The starting design is a 112-residue nanobody set against a cupin domain-containing protein from Staphylococcaceae.

Target: MIYNEKNSLKIDNHFGGKGTIEIFKHVSKGDLDTIDMVANVVLPKGSSIGYHLHDKDAEIYNIVRGKGLFTDENKKEHIVGPNDCCVIKKGQSHGIENVGDEDLEFIAILF

Starting nanobody: EVQLVESGGGLVQAGGSLRLSCVASGISISGDTLAWYRQPPGNERDWVATIKKDTPTYADSVKGRFTVSRDNAKNTLYLQMNSLEPEDTATYYCWDFDNNIWGQGTLVTVSS

The two are predicted to dock like this:
């Protein structure tokens, strides 16, 4: 089956981040046994997702376009761009900010 | 038929406590990512707390004073608010991220 959600979920201040982000949930909780979400996430210029804990789940951001500042579990900052794969393991925290001039877009997989 | 309904708001003096409830109907909130947001008068909606797989996360402004919890048997999300300050005055909303459903809000007013 082909899934392609055209309507975004718009979230202000996500985990205390800046601005309004958009999430296009293609695969939602309950669609698969082991994956909670597969989505395209769009951060407009200057927006962010706040630093937060993944206690009992893990997440992957695979960067599609733009320039991000990924803050890892040790609070170390990384500049990320297309084809970079950010991995957040169970028990780790992270955040991400758009530090470029265009939209930052990534595929989020939550499991 | 699917809805979230907040209750427990009201007028309270600074230093006091309130417990907000968010009751879901038409869906089960078990296993969902749920959040509390608040909108102070004349301001934008701010994130307060999230509970994901029973792990809470809090905004810095409420950490140590507020506790989010879930009772799956009652299909209810709670926000225990202690040591309330006038700056906590807002309409409080619950949100189900997985189903993208917002409640209608409950007003909390903290007086000095």
């Amino acid at each position: 089956m082909i899934y392609n959600e055209k309507n975004s979920l718009k979230i202000d201040n996500h985990f205390g981040g800046k601005g309004t982000i958009e999430i296009f949930k293609h695969v939602s909780k309950g669609d698969l046994d082991t994956i909670d979400m597969v989505a395209n996430v769009v951060l407009p210029k200057g927006s962010s997702i706040g630093y937060h804990l993944h206690d009992k789940d893990a997440e992957i951001y695979n960067i599609v376009r733009g320039k991000g500042l990924f803050t890892d579990e040790n609070k170390k900052e990384h500049i990320v761009g297309p084809n970079d794969c950010c991995v957040i393991k169970k028990g780790q925290s992270h955040g991400i900010e758009n530090v470029g001039d265009e939209d930052l877009e990534f595929i989020a997989i939550l499991f | 038929e699917v809805q979230l309904v907040e209750s427990g708001g009201g007028l309270v003096q600074a230093g006091g406590s309130l417990r907000l409830s968010c009751v879901a109907s038409g869906i089960s909130i078990s296993g969902d990512t749920l959040a509390w947001y608040r909108q102070p008068p004349g301001n934008e909606r701010d994130w307060v707390a999230t509970i994901k797989k029973d792990t809470p996360t809090y905004a810095d402004s409420v950490k140590g004073r507020f506790t989010v919890s879930r009772d799956n048997a009652k299909n209810t999300l709670y926000l225990q608010m202690n040591s309330l300050e006038p700056e906590d005055t807002a309409t409080y909303y619950c949100w189900d991220f997985d189903n993208n459903i917002w409640g209608q809000g409950t007003l909390v007013t903290v007086s000095s």

Numbering runs sequentially along each chain, with no antibody scheme. The nanobody's CDR3 lays Trp95 and Phe97 on a hydrophobic patch around the target's Leu9 and Ile11. CDR2 faces target loops carrying Phe15, Asp55 and Asp57, while framework Tyr37 and Trp47 meet the target around Asp12 and Asn13.

Nothing here is measured: every structure and every effect on binding is a model's prediction. Each mutant is built on, and compared with, the best design so far, called the parent. Mutations are always in the nanobody.

## Mutant 1: position 31

Is alanine in place of Gly31 positive, negative or null for affinity?

Prediction: Null, most likely. This CDR1 residue hydrogen-bonds to the target's Lys29 through its backbone, which alanine does just as glycine does. The added methyl finds no partner, and the parent stays.

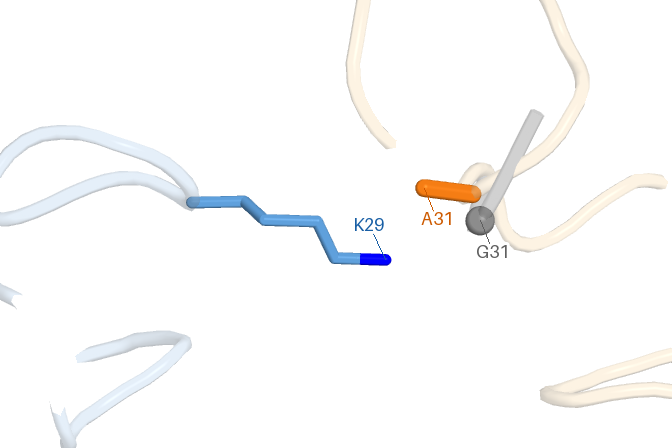
Alanine in place of Gly31 beside Lys29, with the old residue gray, the new one orange and the target blue. Dashes in these pictures mark polar contacts in a single prediction; the description keeps to bonds found in a majority of the models.

## Mutant 2: position 31 again

Would lysine in place of Gly31 bind less well than the parent?

Prediction: No, it would bind better. The backbone bond to the target's Lys29 persists, and the nanobody's Lys53 gains a backbone hydrogen bond to the target's Lys56. The new side chain makes no contact itself, so any benefit may be indirect. Lys31 is carried forward.

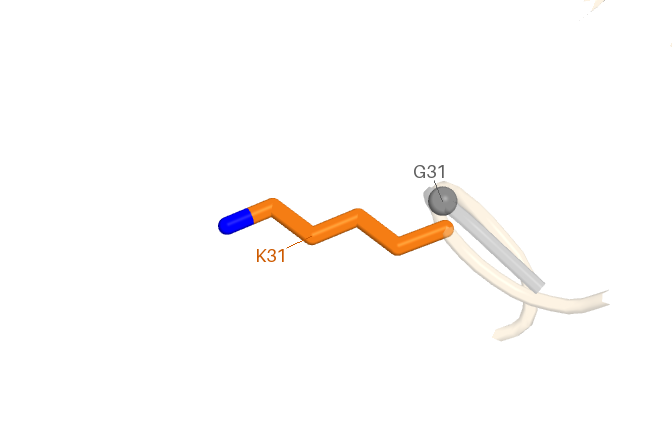
Lysine in place of Gly31, with no target residue near enough to draw.

## Mutant 3: positions 53, 57 and 98

Do glutamine in place of Lys53, tyrosine in place of Thr57 and tryptophan in place of Asp98 leave binding intact?

Prediction: Yes, and they improve it. In CDR2, Tyr57 packs against the target's Phe15 and His52 and hydrogen-bonds to its Leu53 backbone, where threonine only grazed Phe15. Gln53 gives up a salt bridge to the target's Asp36 and rests on its Asp55 and Lys56.

In CDR3, Trp98 trades a salt bridge with the target's Lys29 for broad packing across Lys29, Asp36, Met37 and Leu110. The added aromatic surface plausibly outweighs the lost salt bridges and several hydrogen bonds lost elsewhere, though the credit cannot be divided here. All three mutations are kept.

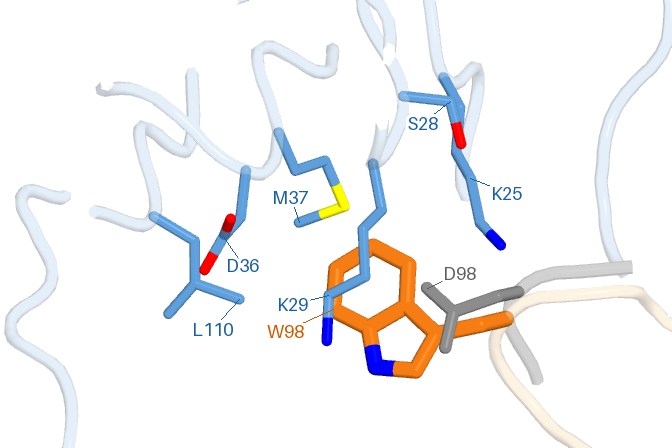
Tryptophan in place of Asp98, among the target's Lys25, Lys29, Asp36, Met37 and Leu110.

## Mutant 4: positions 33 and 55

How does a mutant with isoleucine in place of Thr33 and asparagine in place of Thr55 stack up against the parent?

Prediction: Ahead of it. Ile33 in CDR1 keeps threonine's contact with the target's Phe15 but offers a greasier surface. Asn55 in CDR2 hydrogen-bonds to the target's Asp55, whereas the parent's threonine only brushes Leu53. Either could help, and both join the parent.

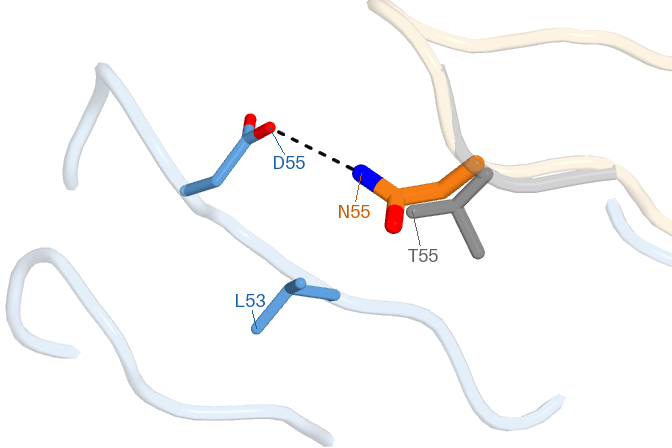
Asparagine in place of Thr55, near the target's Leu53 and Asp55.

## Mutant 5: positions 28 and 52

What do threonine in place of Ser28 and phenylalanine in place of Lys52 do to binding?

Prediction: Essentially nothing. Position 28 has no lasting target contact either way. Phe52 loses lysine's salt bridge to the target's Asp57 and hydrogen bond to its Leu53 backbone, but packs on His52 and His54 as well as Phe15. Together with new backbone bonds from the nanobody's Gln53, that may balance the loss. The parent stays.

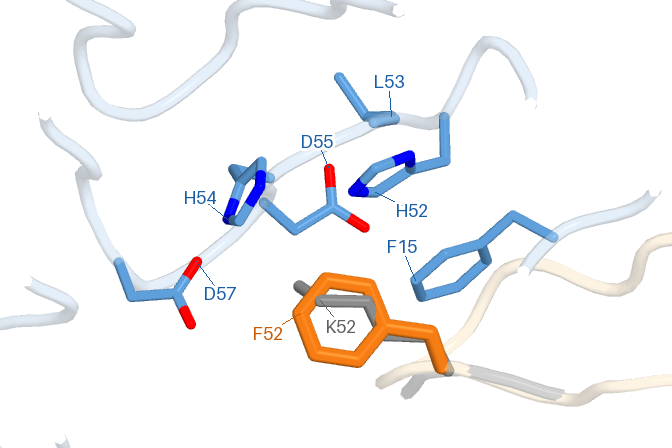
Phenylalanine in place of Lys52, with the target's Phe15, His52, His54 and Asp57.

## Mutant 6: position 57

Does tryptophan in place of Tyr57 lose or gain affinity?

Prediction: It loses a great deal. Tryptophan still packs on the target's Phe15 and His52, and hydrogen-bonds to the backbone at Phe15 and Tyr51 instead of Leu53. Elsewhere, the nanobody's Thr50, Asn55 and Phe97 each lose a contact. The larger ring may unsettle its neighbours, and it is not kept.

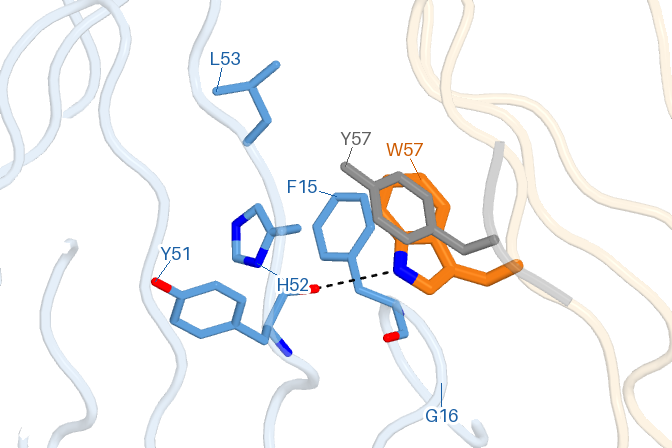
Tryptophan in place of Tyr57, by the target's Phe15, Gly16, Tyr51, His52 and Leu53.

## Mutant 7: positions 31, 33 and 57

Taken together, are arginine in place of Lys31, glutamate in place of Ile33 and glycine in place of Tyr57 positive, negative or null for affinity?

Prediction: Strongly negative, most likely. Gly57 gives up all of tyrosine's contacts, Glu33 puts a charge against the target's hydrophobic Phe15, and Arg31 loses the backbone bond to its Lys29. Any of these could contribute, and none is kept.

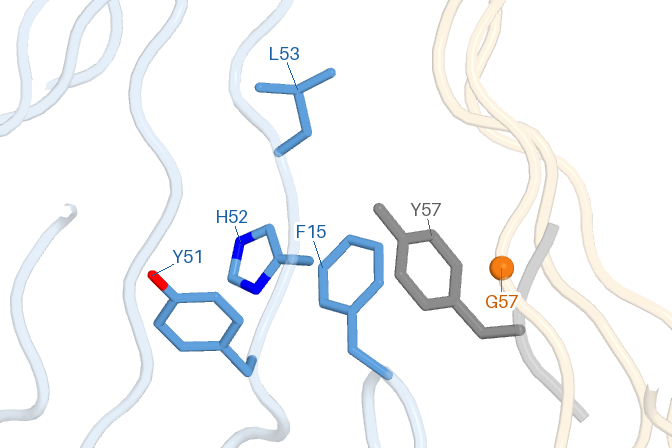
Glycine in place of Tyr57, facing the target's Phe15, His52 and Leu53.

## Mutant 8: position 28

Would threonine in place of Ser28, alone, bind less well than the parent?

Prediction: No, about as well. Neither side chain settles against the target. This suggests that Phe52 was also roughly neutral in mutant 5. Ser28 stays.

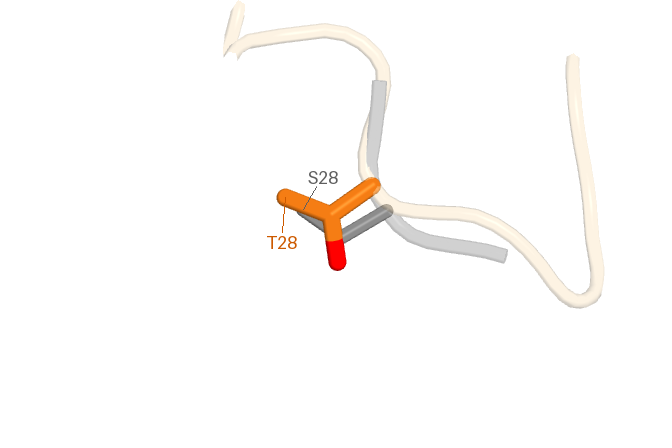
Threonine in place of Ser28, with no target residue close enough to show.

## Mutant 9: positions 52, 53 and 57

Do isoleucine in place of Lys52, lysine in place of Gln53 and threonine in place of Tyr57 leave binding intact?

Prediction: No, they impair it severely. Ile52 and Thr57 still touch the target's Phe15, but both hydrogen bonds to its Leu53 backbone disappear, along with the Asp57 salt bridge and His52 packing. Lys53 only skims the target. CDR2 seems to lose much of its grip, and the parent stands.

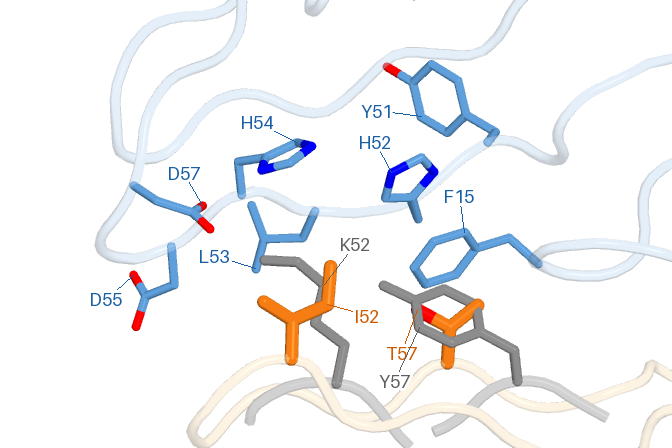
Isoleucine in place of Lys52 and threonine in place of Tyr57, near the target's Phe15, His52, Leu53 and Asp57.

## Mutant 10: position 98

How does leucine in place of Trp98 stack up against the parent?

Prediction: Far behind it. Leucine keeps the backbone bond to the target's Lys25 and the packing on Lys29, but no longer reaches Asp36, Met37 or Leu110. Being hydrophobic is apparently not enough; this site seems to need tryptophan's breadth. Trp98 stays.

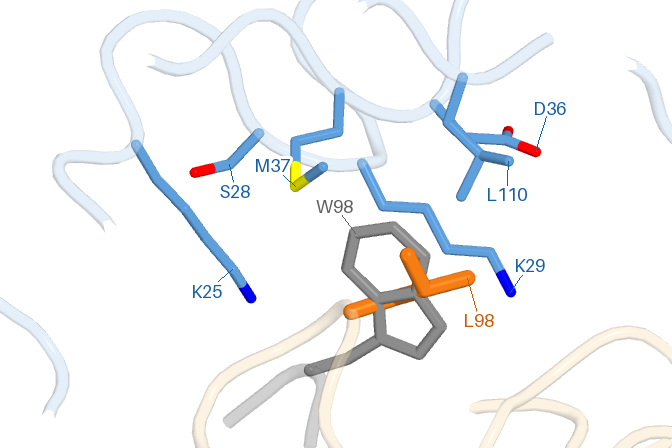
Leucine in place of Trp98, with the target's Lys25, Lys29, Asp36, Met37 and Leu110.

## Mutant 11: positions 53, 55 and 98

What follows for binding from lysine in place of Gln53, threonine in place of Asn55 and aspartate in place of Trp98?

Prediction: It becomes much weaker. All three restore starting residues. Lys53 rests on the target's Asp55 as glutamine does, but Thr55 loses the hydrogen bond there. Asp98 and the nanobody's Asp32 both form salt bridges with the target's Lys29, which seem a poor substitute for tryptophan's packing. None is adopted.

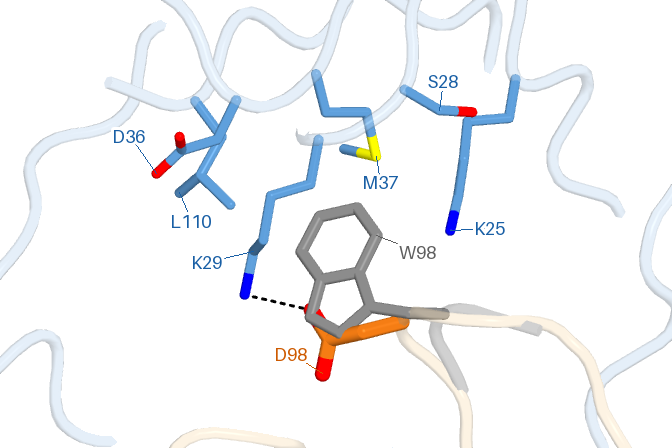
Aspartate in place of Trp98, near the target's Lys25, Lys29, Asp36 and Met37.

## Mutant 12: positions 57 and 97

With phenylalanine in place of Tyr57 and tyrosine in place of Phe97, is affinity lost or gained?

Prediction: Much is lost. Phe57 keeps its packing but has no hydroxyl to offer the target's Leu53 backbone. Tyr97 brings a hydroxyl into the largely hydrophobic patch, keeping most contacts but losing the target's Met37. This pair cannot show which matters more, and the parent remains.

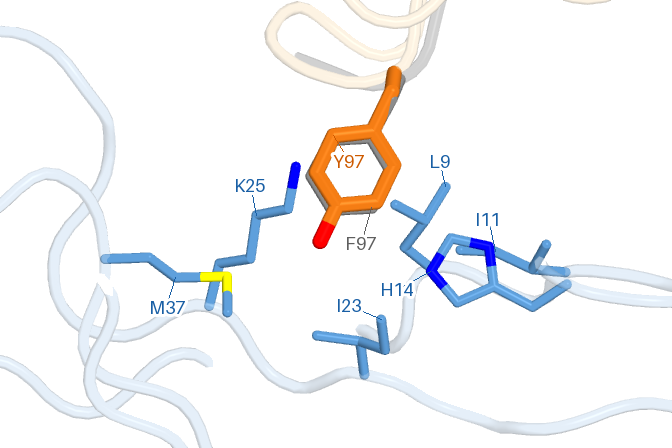
Tyrosine in place of Phe97, among the target's Leu9, Ile11, His14, Ile23, Lys25 and Met37.

## Mutant 13: positions 52, 97 and 98

Is the combination of tyrosine in place of Lys52, aspartate in place of Phe97 and histidine in place of Trp98 positive, negative or null for affinity?

Prediction: Very negative, most likely. The nanobody shifts to a different pose. Asp97 lies near the like charge of the target's Asp12, His98 finds no stable contact, and Tyr52 ends up on the target's Met37. Removing both large CDR3 rings plausibly removes an anchor. The mutant is set aside.

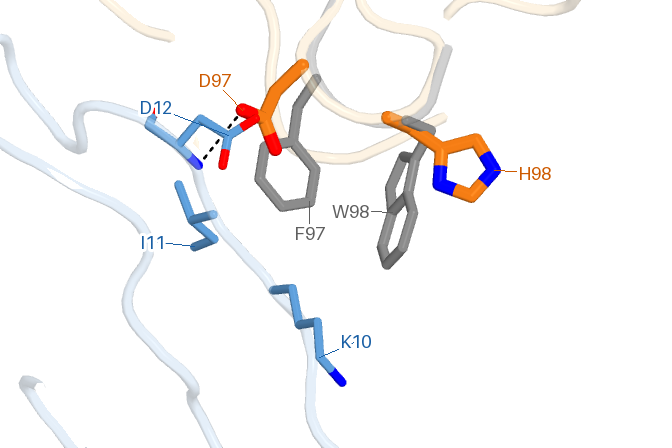
Aspartate in place of Phe97 and histidine in place of Trp98, with the parent overlaid on the new pose by the target's Lys10, Ile11 and Asp12.

## Mutant 14: positions 53, 55 and 100

Would histidine in place of Gln53, aspartate in place of Asn55 and threonine in place of Asn100 bind less well than the parent?

Prediction: Yes, far less well. His53 gains a hydrogen bond to the target's Asp55, and Thr100 in CDR3 keeps asparagine's contact with its Leu9. But the nanobody's new Asp55 faces the target's Asp55, turning a hydrogen bond into probable repulsion. That is the likeliest cause, though untested alone. The parent is retained.

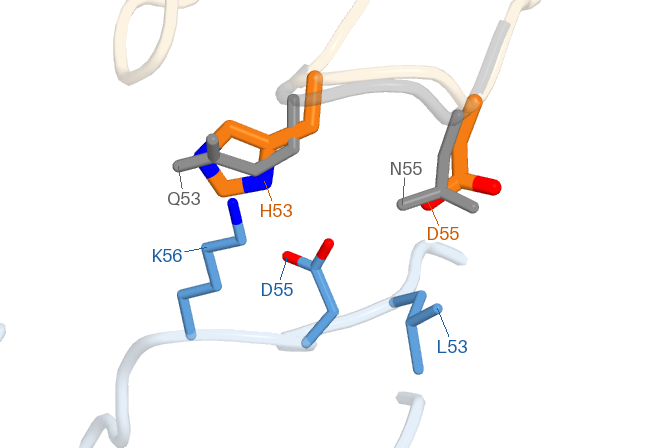
Histidine in place of Gln53 and aspartate in place of Asn55, by the target's Leu53, Asp55 and Lys56.

## Mutant 15: positions 52, 98 and 100

Do arginine in place of Lys52, tyrosine in place of Trp98 and aspartate in place of Asn100 leave binding intact?

Prediction: No, they impair it. Arg52 keeps lysine's contacts and adds the target's His54, while Asp100 still touches its Leu9. Tyr98 reaches the target's Lys29 and Leu110 but misses Asp36 and Met37, so the smaller ring may be responsible. None is carried forward.

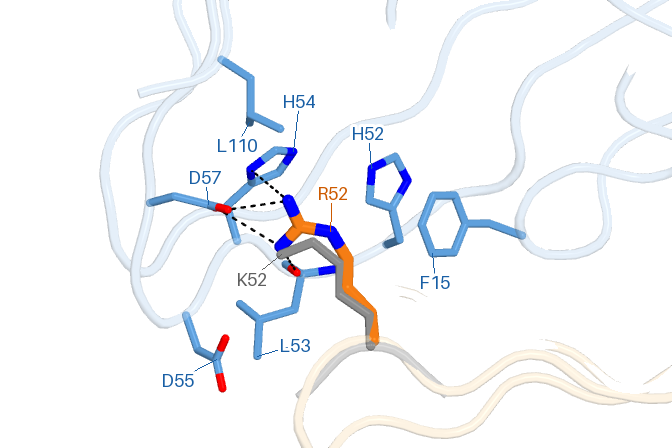
Arginine in place of Lys52, with the target's Phe15, Leu53, His54 and Asp57.

## Mutant 16: positions 57 and 100

How does a mutant with phenylalanine in place of Tyr57 and tyrosine in place of Asn100 stack up against the parent?

Prediction: A long way behind. Phe57 again lacks the bond to the target's Leu53. Tyr100 gains one to the target's Lys10 backbone, but the nanobody's Trp95 and Phe97 lose touch with Leu9, perhaps crowded out. The parent is unchanged.

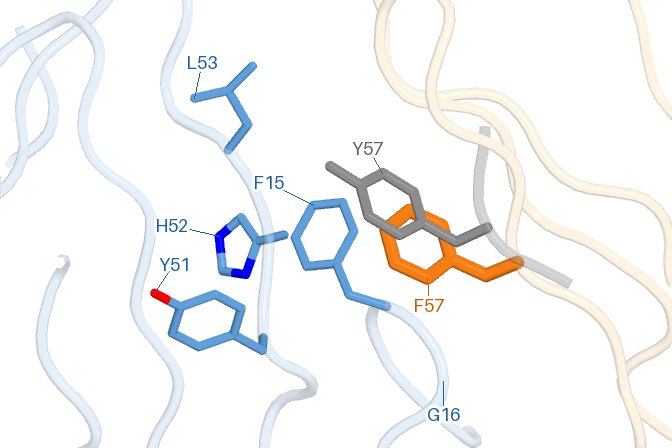
Phenylalanine in place of Tyr57, near the target's Phe15, Gly16, His52 and Leu53.

## Mutant 17: position 57 again

Does phenylalanine in place of Tyr57, by itself, lose or gain affinity?

Prediction: It loses heavily. The ring still packs on the target's Phe15 and His52, but the Leu53 bond is gone, and the nanobody's Phe97 slips off the target's Met37. Only a hydroxyl has been removed, which points to its hydrogen bond as important and could account for mutants 12 and 16. Tyr57 stays.

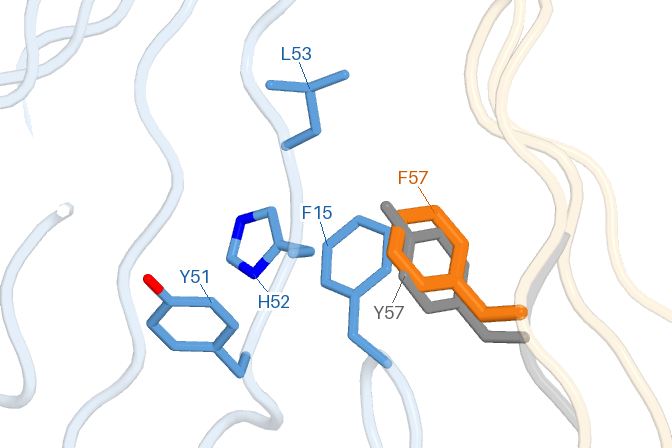
Phenylalanine in place of Tyr57, beside the target's Phe15, Tyr51, His52 and Leu53.

## Mutant 18: position 100

What does arginine in place of Asn100 do to binding?

Prediction: It makes it weaker. Arginine keeps the contact with the target's Leu9 and adds a hydrogen bond to its Ser8 backbone, but the nanobody's Trp98 loses its backbone bond to the target's Lys25. The new bond may come at the cost of CDR3's seating. Asn100 stays.

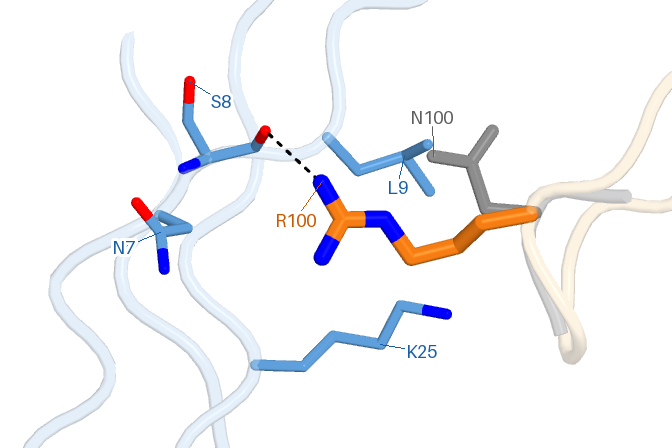
Arginine in place of Asn100, by the target's Asn7, Ser8, Leu9 and Lys25.

## What this target wants

The best design is mutant 4, carrying Lys31, Ile33, Gln53, Asn55, Tyr57 and Trp98. It is predicted to bind far better than the start, with a confidently modelled interface.

Final nanobody: EVQLVESGGGLVQAGGSLRLSCVASGISISKDILAWYRQPPGNERDWVATIKQDNPYYADSVKGRFTVSRDNAKNTLYLQMNSLEPEDTATYYCWDFWNNIWGQGTLVTVSS

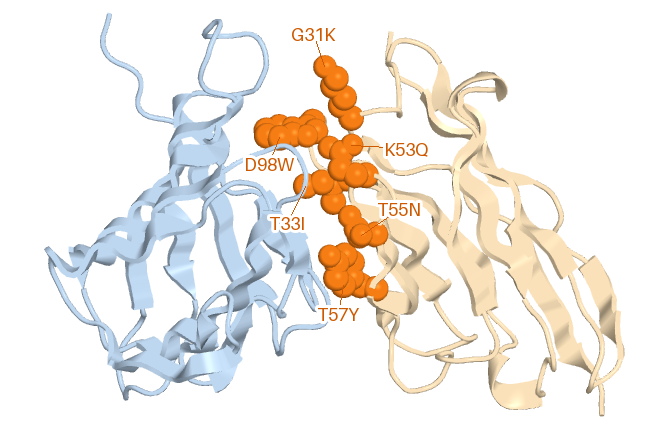
The final complex, with the target pale blue, the nanobody pale orange and side chains changed from the start as orange spheres.

The predictions favor two aromatic anchors. In CDR2, position 57 wants tyrosine, with its ring on the target's Phe15 and His52 and its hydroxyl reaching the Leu53 backbone. In CDR3, position 98 wants tryptophan, broad enough to span the target's Lys29, Asp36, Met37 and Leu110. Beside it, Phe97 and Trp95 cover the target's hydrophobic patch, though neither was varied alone.

Around these, the predictions favor lysine at 31 and, with less certainty, a hydrophobic residue at 33 and neutral polar residues at 53 and 55, facing the target's Asp55. Position 52 appears to accept lysine or phenylalanine, and 28 serine or threonine.

They argue against replacing either anchor even with a close relative, putting acids beside the target's aspartates or against its hydrophobic surfaces, and installing arginine at 100, where an extra hydrogen bond does not yield a better design.